User: Here are an archaeal pyruvate synthase, possibly just one domain of it, and a nanobody designed against it.

Target: MLLTPTVDIIDIRFHGRAGQGVVTASRLLGEAAILNGKWVHAFPNFGPERMGAPVSAFTRISEEKFTVKTQIENPDVIVIIDPSLVKEEKYYAGLKPGGKIIVNSSVVPEVLLKFTLEYEVWIVDGDKISREYLGRTIANTVMLGSLLKVTNLVEIDDLISVLKDKFSGKIAEKNIKAINAAYEEVKII

Starting binder: EVQLVESGGGLVKPGGSLRLSCAASGFAISEYHMFWFRQAPGKEREFVSAITIAGNTKYADSVKGRFTISRDNAKNSLYLQMNSLRAEDTAVYYCVTAEYEDYRWPWYWGQGTLVTVSS

Backbone model:
């Protein structure tokens, strides 16, 4: 069968550690895309369960119902939620040519500098932002703010609506402020 | 089982108004994002409006300011108030929801109600 997709499918791979809300970030992005009327999968990449172990999750977004492709082999965007993973090249494997990398880091390690030759590489100190606005170092929702700046996947108002549905009052307000800060502070290298 | 039944469509002159209703069964509409989509003859289905679980609303640019989505949780019903109707609003209107299950959001569609805007 020689069918090809008629619309772009955008695949996002998130990397972090157990307990950092990596799967939650994938689902929140997916829910925001649903408010845009899109076709969405959001799923974890399960492995051995232990606290602090590396975890990944995926969000796939399309303007049309998905075709037969079921695996995310080559993401369009990679988001590194946990700073300790940034230096390891394996977390960037499979990125499409011209793809985008968004990392939570206060510094630019040398491994990222070589990726700037092939990819857009964006950096934000998500840990600092999450401490300032949320009182904790949990950057999962914060990194979604930076993702919105770098990509045109969803409108910020859709993400804000999802946050208001998920969090109550003051917690939602803090997350909204953190997301806006991450949107403004993410920078291309 | 999710069921969505639309009503209130009909023929209306340009500049007129209609109110669409959607009776939902098999789930509580207060627990899901609810949508209106439409499909004009020969065209793809398109987003019209949404109301989130928390009651936040979203509208397509083409209908913003003219259409109002609302719901009545006690009646388990979704509504679309359509004002200042134009010929390009002619379409079958669908009540729609999506529920996260098995790592995806399958879309559930009603059968639709026809709105015709014509002189």
């Amino acid at each position: 069968m020689l069918l090809t997709p008629t619309v772009d499918i955008i695949d996002i791979r998130f990397h972090g550690r157990a307990g950092q809300g990596v799967v939650t970030a994938s689902r929140l992005l997916g829910e925001a895309a649903i408010l845009n009327g899109k076709w969405v999968h959001a799923f974890p990449n399960f492995g051995p369960e232990r606290m602090g172990a590396p975890v990944s999750a995926f969000t796939r977004i399309s303007e049309e119902k998905f075709t037969v492709k079921t695996q995310i082999e080559n993401p369009d965007v990679i988001v590194i939620i946990d700073p300790s993973l940034v230096k390891e090249e394996k977390y960037y494997a499979g990125l499409k040519p011209g793809g985008k990398i968004i990392v939570n880091s206060s510094v630019v390690p040398e491994v990222l500098l070589k990726f700037t030759l092939e990819y857009e590489v964006w950096i934000v100190d998500g840990d600092k932002i999450s401490r300032e606005y949320l009182g904790r170092t949990i950057a999962n929702t914060v990194m979604l703010g930076s993702l919105l700046k770098v990509t045109n996947l969803v409108e910020i108002d859709d993400l804000i609506s999802v946050l208001k549905d998920k969090f109550s009052g003051k917690i939602a307000e803090k997350n909204i402020k953190a997301i806006n800060a991450a949107y403004e502070e993410v920078k291309i290298i | 089982e999710v069921q969505l039944v639309e009503s209130g469509g009909g023929l209306v002159k340009p500049g007129g108004s209609l109110r669409l209703s959607c009776a939902a069964s098999g789930f509580a509409i207060s627990e899901y994002h609810m949508f209106w989509f439409r499909q004009a003859p020969g065209k793809e289905r398109e987003f019209v409006s949404a109301i989130t679980i928390a009651g936040n609303t979203k509208y397509a640019d083409s209908v913003k300011g003219r259409f109002t989505i609302s719901r009545d949780n006690a009646k388990n019903s979704l509504y679309l108030q359509m004002n200042s109707l134009r010929a390009e609003d002619t379409a079958v209107y669908y009540c729609v929801t999506a529920e996260y299950e098995d790592y995806r959001w399958p879309w559930y569609w009603g059968q639709g109600t026809l709105v015709t805007v014509s002189s």

How does the binder sit?

Expert: Its CDR3 runs along a target strand, with Y103 and W105 making backbone hydrogen bonds to the target's A42 and V40. W105 and W107 also cover the target's I34 on the adjoining helix, while CDR2 reaches the acidic target residues D158 and D165. All structures and outcomes here are computed predictions, not measurements.

User: What happens to affinity when T52R and Y100W are introduced?

Expert: Predicted affinity falls sharply. T52 originally touches the target's L35 and hydrogen-bonds to its D165, while Y100 lies against target R27 and bonds to the backbone of A42. The mutant cannot be placed reliably, so crowding by the larger side chains is only a guess. The starting design remains the current lead.

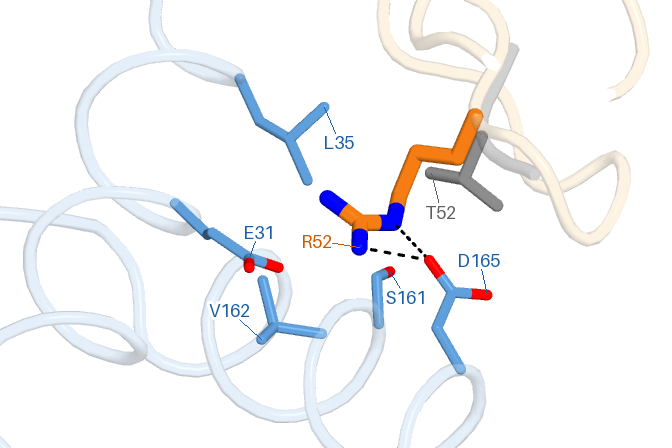
T52R near target L35 and D165, with the old side chain gray, the new one orange and target residues blue. These views use one predicted model apiece and draw its polar contacts as dashes; the discussion ignores those that don't recur across predictions.

User: Will the target be bound less tightly after H33W and R104D?

Expert: No, more tightly, by prediction. Like H33, W33 contacts the target's E31 and L35, but it also reaches I34 and V162 and hydrogen-bonds to D165. An indole plausibly suits this greasy patch with a polar rim. D104 only grazes target H41, where R104 rests more fully. The contacts point to W33, though neither mutation is isolated. Both carry forward.

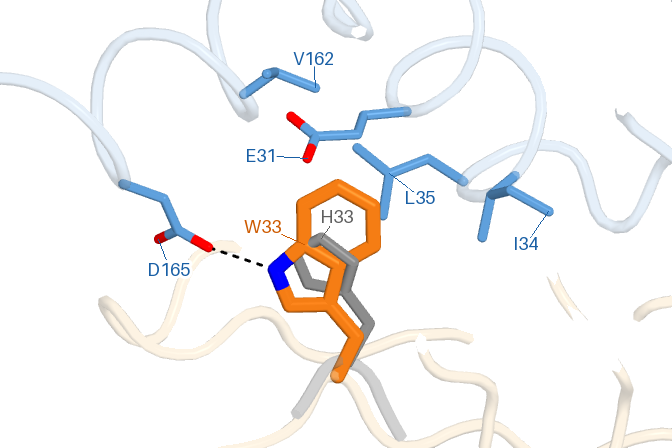
H33W among target E31, I34, L35, V162 and D165.

User: Do N56D and W105L make this a weaker binder?

Expert: Yes, it is predicted to be far weaker, with no dependable placement. N56 only skirts the target, whereas W105 spans target R27, G30, E31, I34, V40 and A42. Leucine is probably too small to bridge helix and strand in that way.

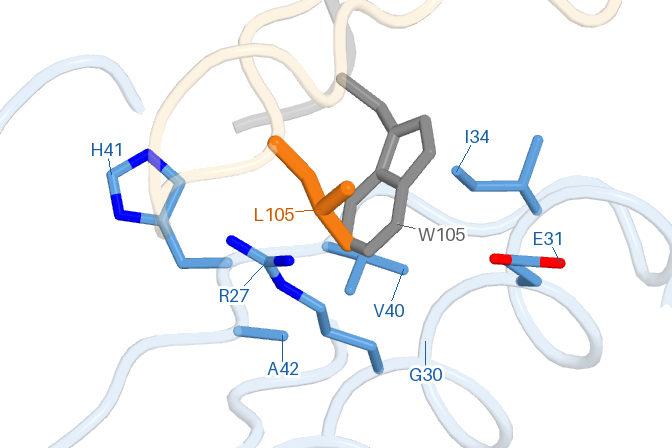
W105L beside target G30, E31, I34, V40 and A42.

User: Real talk, are T52S and I53L bad news for binding?

Expert: Yes, modelled binding suffers badly. S52 keeps the hydrogen bond to target D165 but, lacking threonine's methyl, loses contact with L35. The backbone bond from binder position 53 to D165 disappears, and W33 loses its contacts with target E31, I34 and V162. The methyl may help seat this whole region.

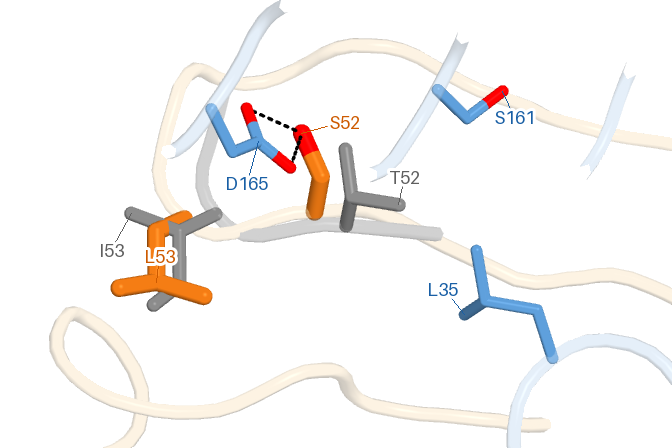
T52S and I53L near target L35, S161 and D165.

User: Would N56T and D104G make the binder better?

Expert: Probably not; predicted binding looks unchanged. Before and after, position 56 merely brushes the target's S161 and K164, and position 104 its V40 and H41, so there seems little to lose. The current lead stays.

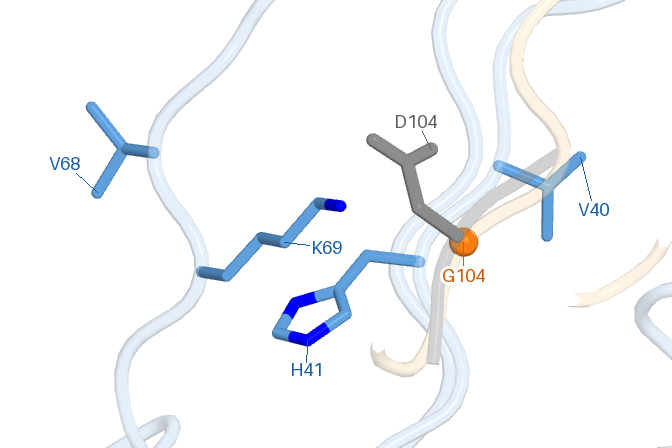
D104G near target V40, H41 and K69.

User: What happens to affinity with A50F and W105F?

Expert: Computed affinity drops steeply, and the binding geometry is uncertain. A50 sits just at the target's L35 and may lack room for a ring. F105 stays aromatic but offers less surface than tryptophan to the patch around target I34. Either could be responsible.

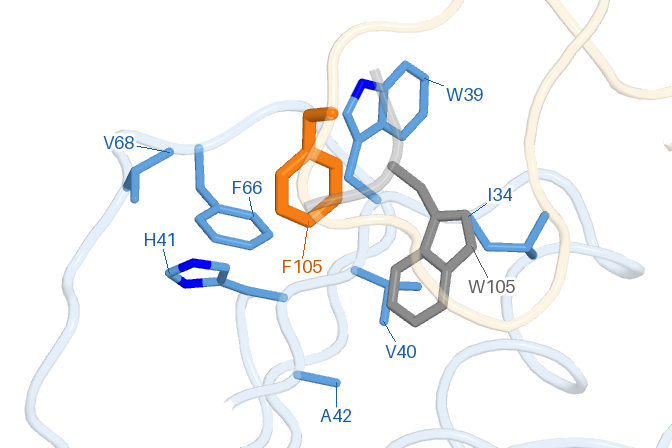
W105F laid onto the earlier design's pose, near target I34, V40 and A42.

User: Will the target be held less tightly after D102E and Y103F?

Expert: No, about equally tightly in the prediction. F103 loses a backbone bond to target H41 but keeps the pairing with A42 and the packing against F43, P44 and F46, suggesting that the hydroxyl is dispensable. Position 102 goes from marginal contact to nothing lasting. Neither mutation is kept.

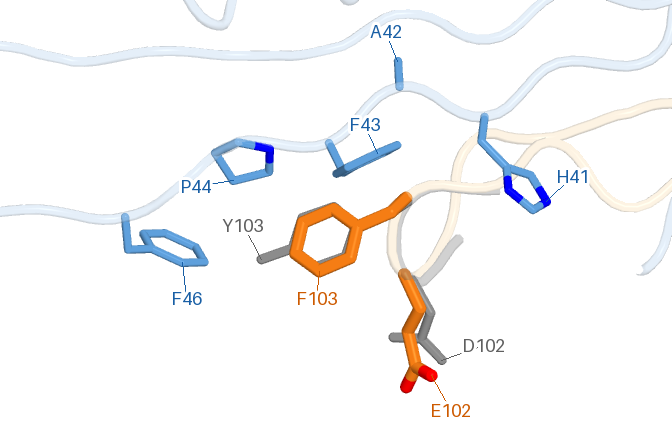
Y103F and D102E beside target H41, A42, F43, P44 and F46.

User: Do D102N and D104E weaken the binder?

Expert: No, expected binding is about the same, and the current lead stands. N102 finds no steady partner. The longer E104 gains a hydrogen bond to target H41 and a salt bridge to K69, while W105 loses touch with target R27. Those polar gains may barely repay the cost of shedding water.

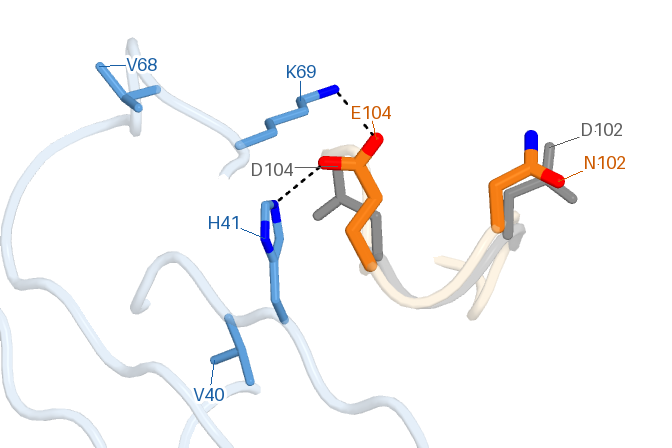
D104E and D102N near target H41 and K69.

User: Are Y100L and Y103L bad news?

Expert: Yes, predicted binding suffers greatly. In the current lead, Y100 bonds to the target's A42 backbone and Y103 rests on its F43, P44 and F46. Leucine offers neither a hydroxyl nor a flat ring, which may explain why no convincing complex emerges.

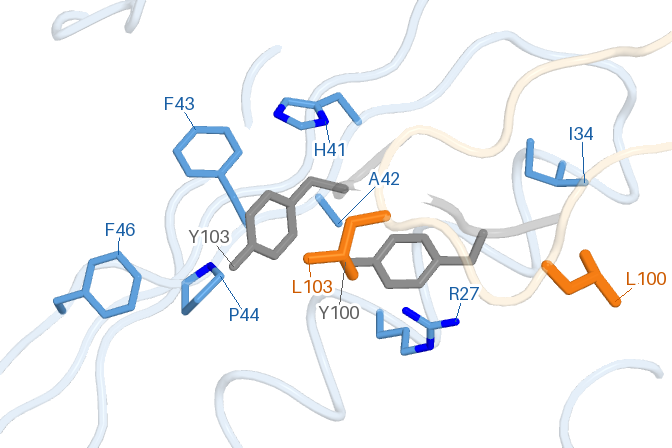
Y103L and Y100L near target R27, A42, F43 and F46.

User: Would A28D and I53L improve the binder?

Expert: Probably, yes; predicted binding strengthens, and this becomes the current lead. L53 keeps isoleucine's backbone bond to target D165 and adds packing there, while the binder's D104 gains a salt bridge to target K69. Position 28 has no stable contact either way, so contacts cannot explain any part it plays. Since L53 is tolerated here, T52S is the likelier culprit in their earlier pairing.

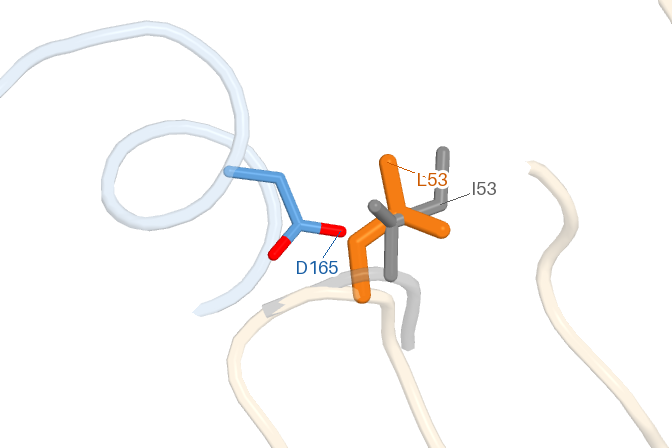
I53L beside target D165.

User: What happens to affinity after Y100D and W107Y?

Expert: It is predicted to fall. D100 trades tyrosine's packing and its bond to target A42 for a salt bridge with R27, but lies near the target's E31, which probably repels it. Y107 still touches target G37 and W39 and bonds to the K38 backbone, yet no longer covers I34.

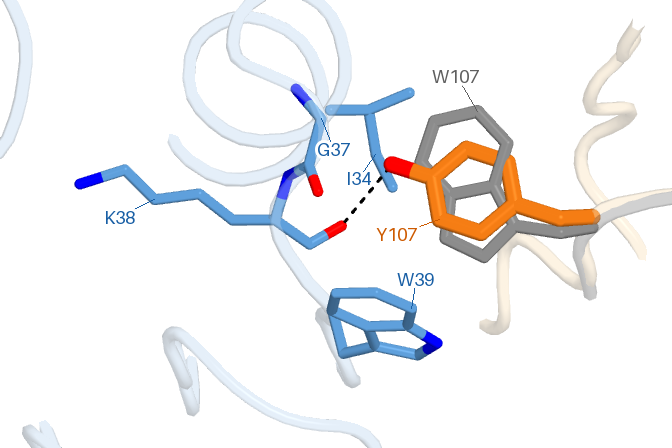
W107Y against target I34, G37, K38 and W39.

User: Will binding be looser with A54Y and W105F?

Expert: Yes, much looser by prediction, with no trustworthy arrangement. A54 bonds through its backbone to target D165, where tyrosine may be too bulky. W105F again shrinks the ring lying across target I34 and V40. Its recurrence is suspicious, though it never appears alone.

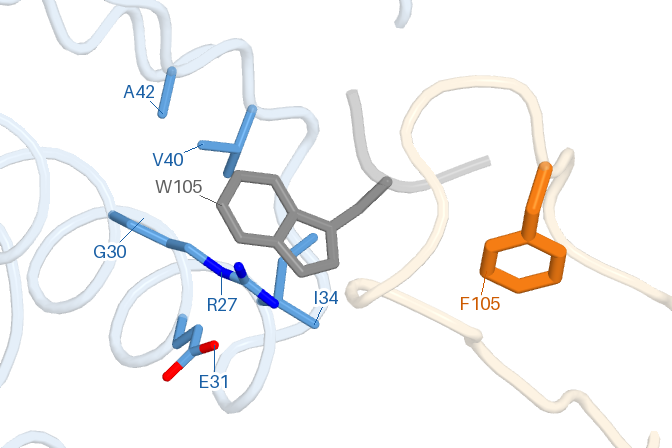
W105F overlaid on the earlier design's pose, beside target G30, E31, I34 and V40.

User: Do Y100D and W105V make a weaker binder?

Expert: Yes, a far weaker one is predicted, and its position is unresolved. Y100D removes the ring lying on target R27, and valine presumably leaves much of tryptophan's footprint, from target G30 to A42, uncovered.

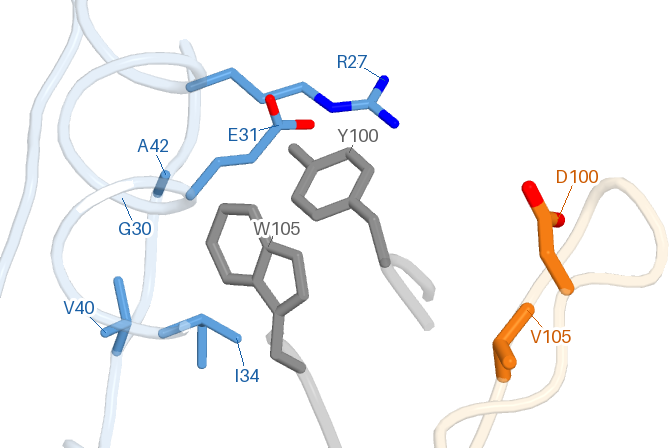
W105V and Y100D laid onto the earlier design's pose, near target R27, E31, I34 and A42.

User: Are N56D and D104R bad news for binding?

Expert: No, good news: computed binding rises, and both enter the current lead. Where N56 simply rests against target S161, D56 adds a hydrogen bond to it and a salt bridge to K164. R104 keeps contact with target H41 but gives up the bridge to K69. That makes D56 the likelier contributor, and suggests W105L drives the loss in the earlier N56D mutant.

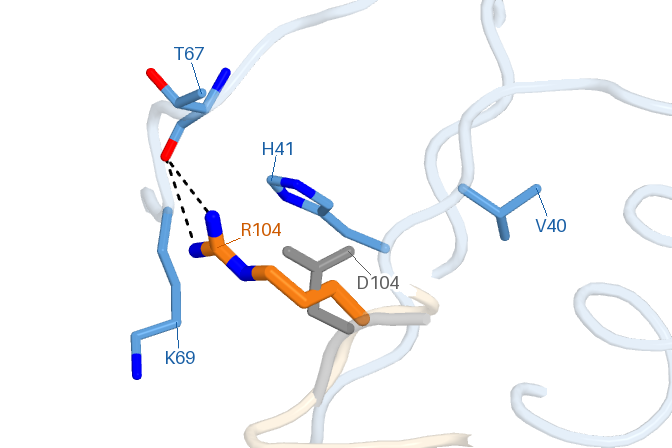
D104R near target V40, H41 and K69.

User: Would Y100Q and W107D make it better?

Expert: Probably not; modelled binding looks far worse. Q100 loses tyrosine's hold on target R27 and A42 and only grazes E31. D107 abandons the target's I34, G37 and W39, a largely nonpolar surface that presumably disfavors a small charged group. The binder also shifts position.

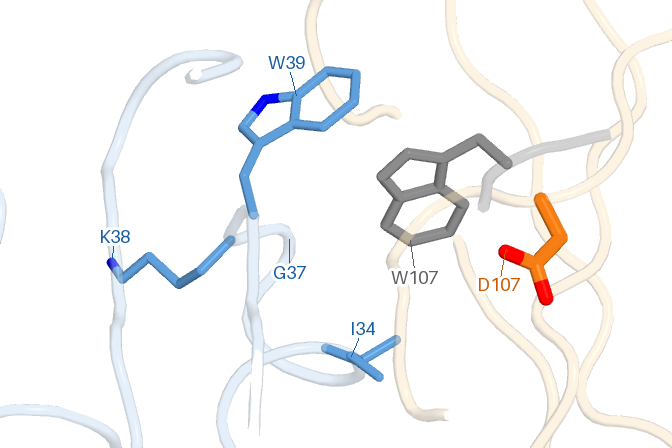
W107D near target I34, G37, K38 and W39.

User: What happens to affinity with F35Y and D56N?

Expert: Predicted affinity plunges, and no reliable complex forms. D56N removes the charge that pairs with target K164, but earlier leads manage with asparagine. Suspicion therefore falls on F35Y, which may bury a hydroxyl where phenylalanine meets target I34.

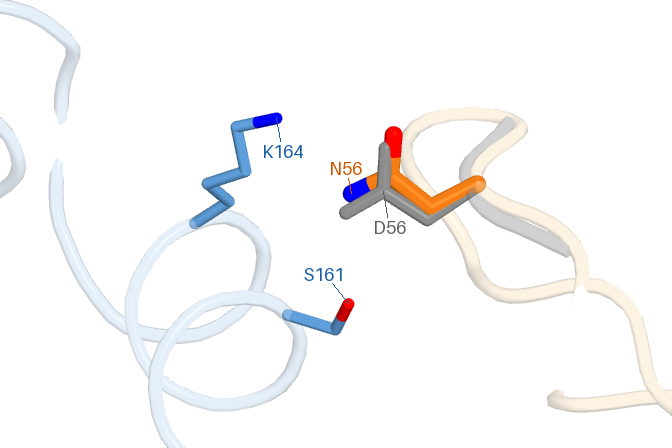
D56N overlaid on the earlier design's pose, beside target S161 and K164.

User: Which design comes out best overall?

Expert: The one carrying A28D, H33W, I53L and N56D, with position 104 back to arginine. It is predicted to bind far better than the start, with a confidently modelled interface.

Final binder: EVQLVESGGGLVKPGGSLRLSCAASGFDISEYWMFWFRQAPGKEREFVSAITLAGDTKYADSVKGRFTISRDNAKNSLYLQMNSLRAEDTAVYYCVTAEYEDYRWPWYWGQGTLVTVSS

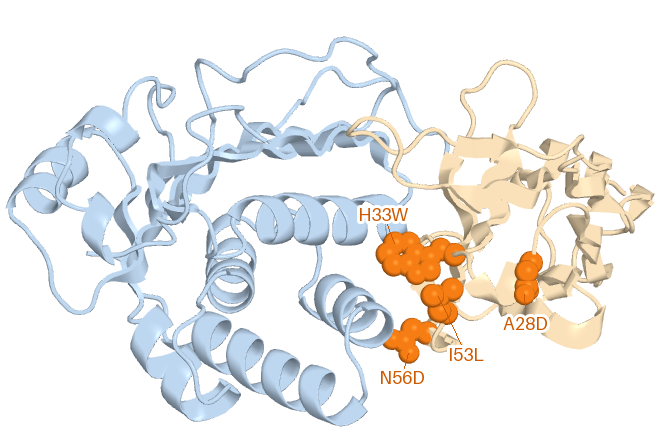
The final complex, with the target pale blue, the binder pale orange and side chains that differ from the start as orange spheres.

User: So what does this target want from a binder?

Expert: The predictions favor broad aromatic cover around the target's I34, supplied by the binder's W33, F35, W105 and W107. Along the target strand, they favor tyrosine at binder position 100 and either tyrosine or phenylalanine at 103. In CDR2, they favor T52 against target L35, backbone bonds from 53 and 54 to target D165, and matched charges: D56 facing target K164, and K58 facing target E155 and D158. Binder positions 102 and 104 appear tolerant.

Because the mutations come in pairs, individual effects remain inferences. Still, the predictions argue against shrinking the binder's rings at 100, 103, 105 or 107, placing acids at 100 or 107, replacing T52, adding a hydroxyl at 35, or adding bulk at 50 or 54.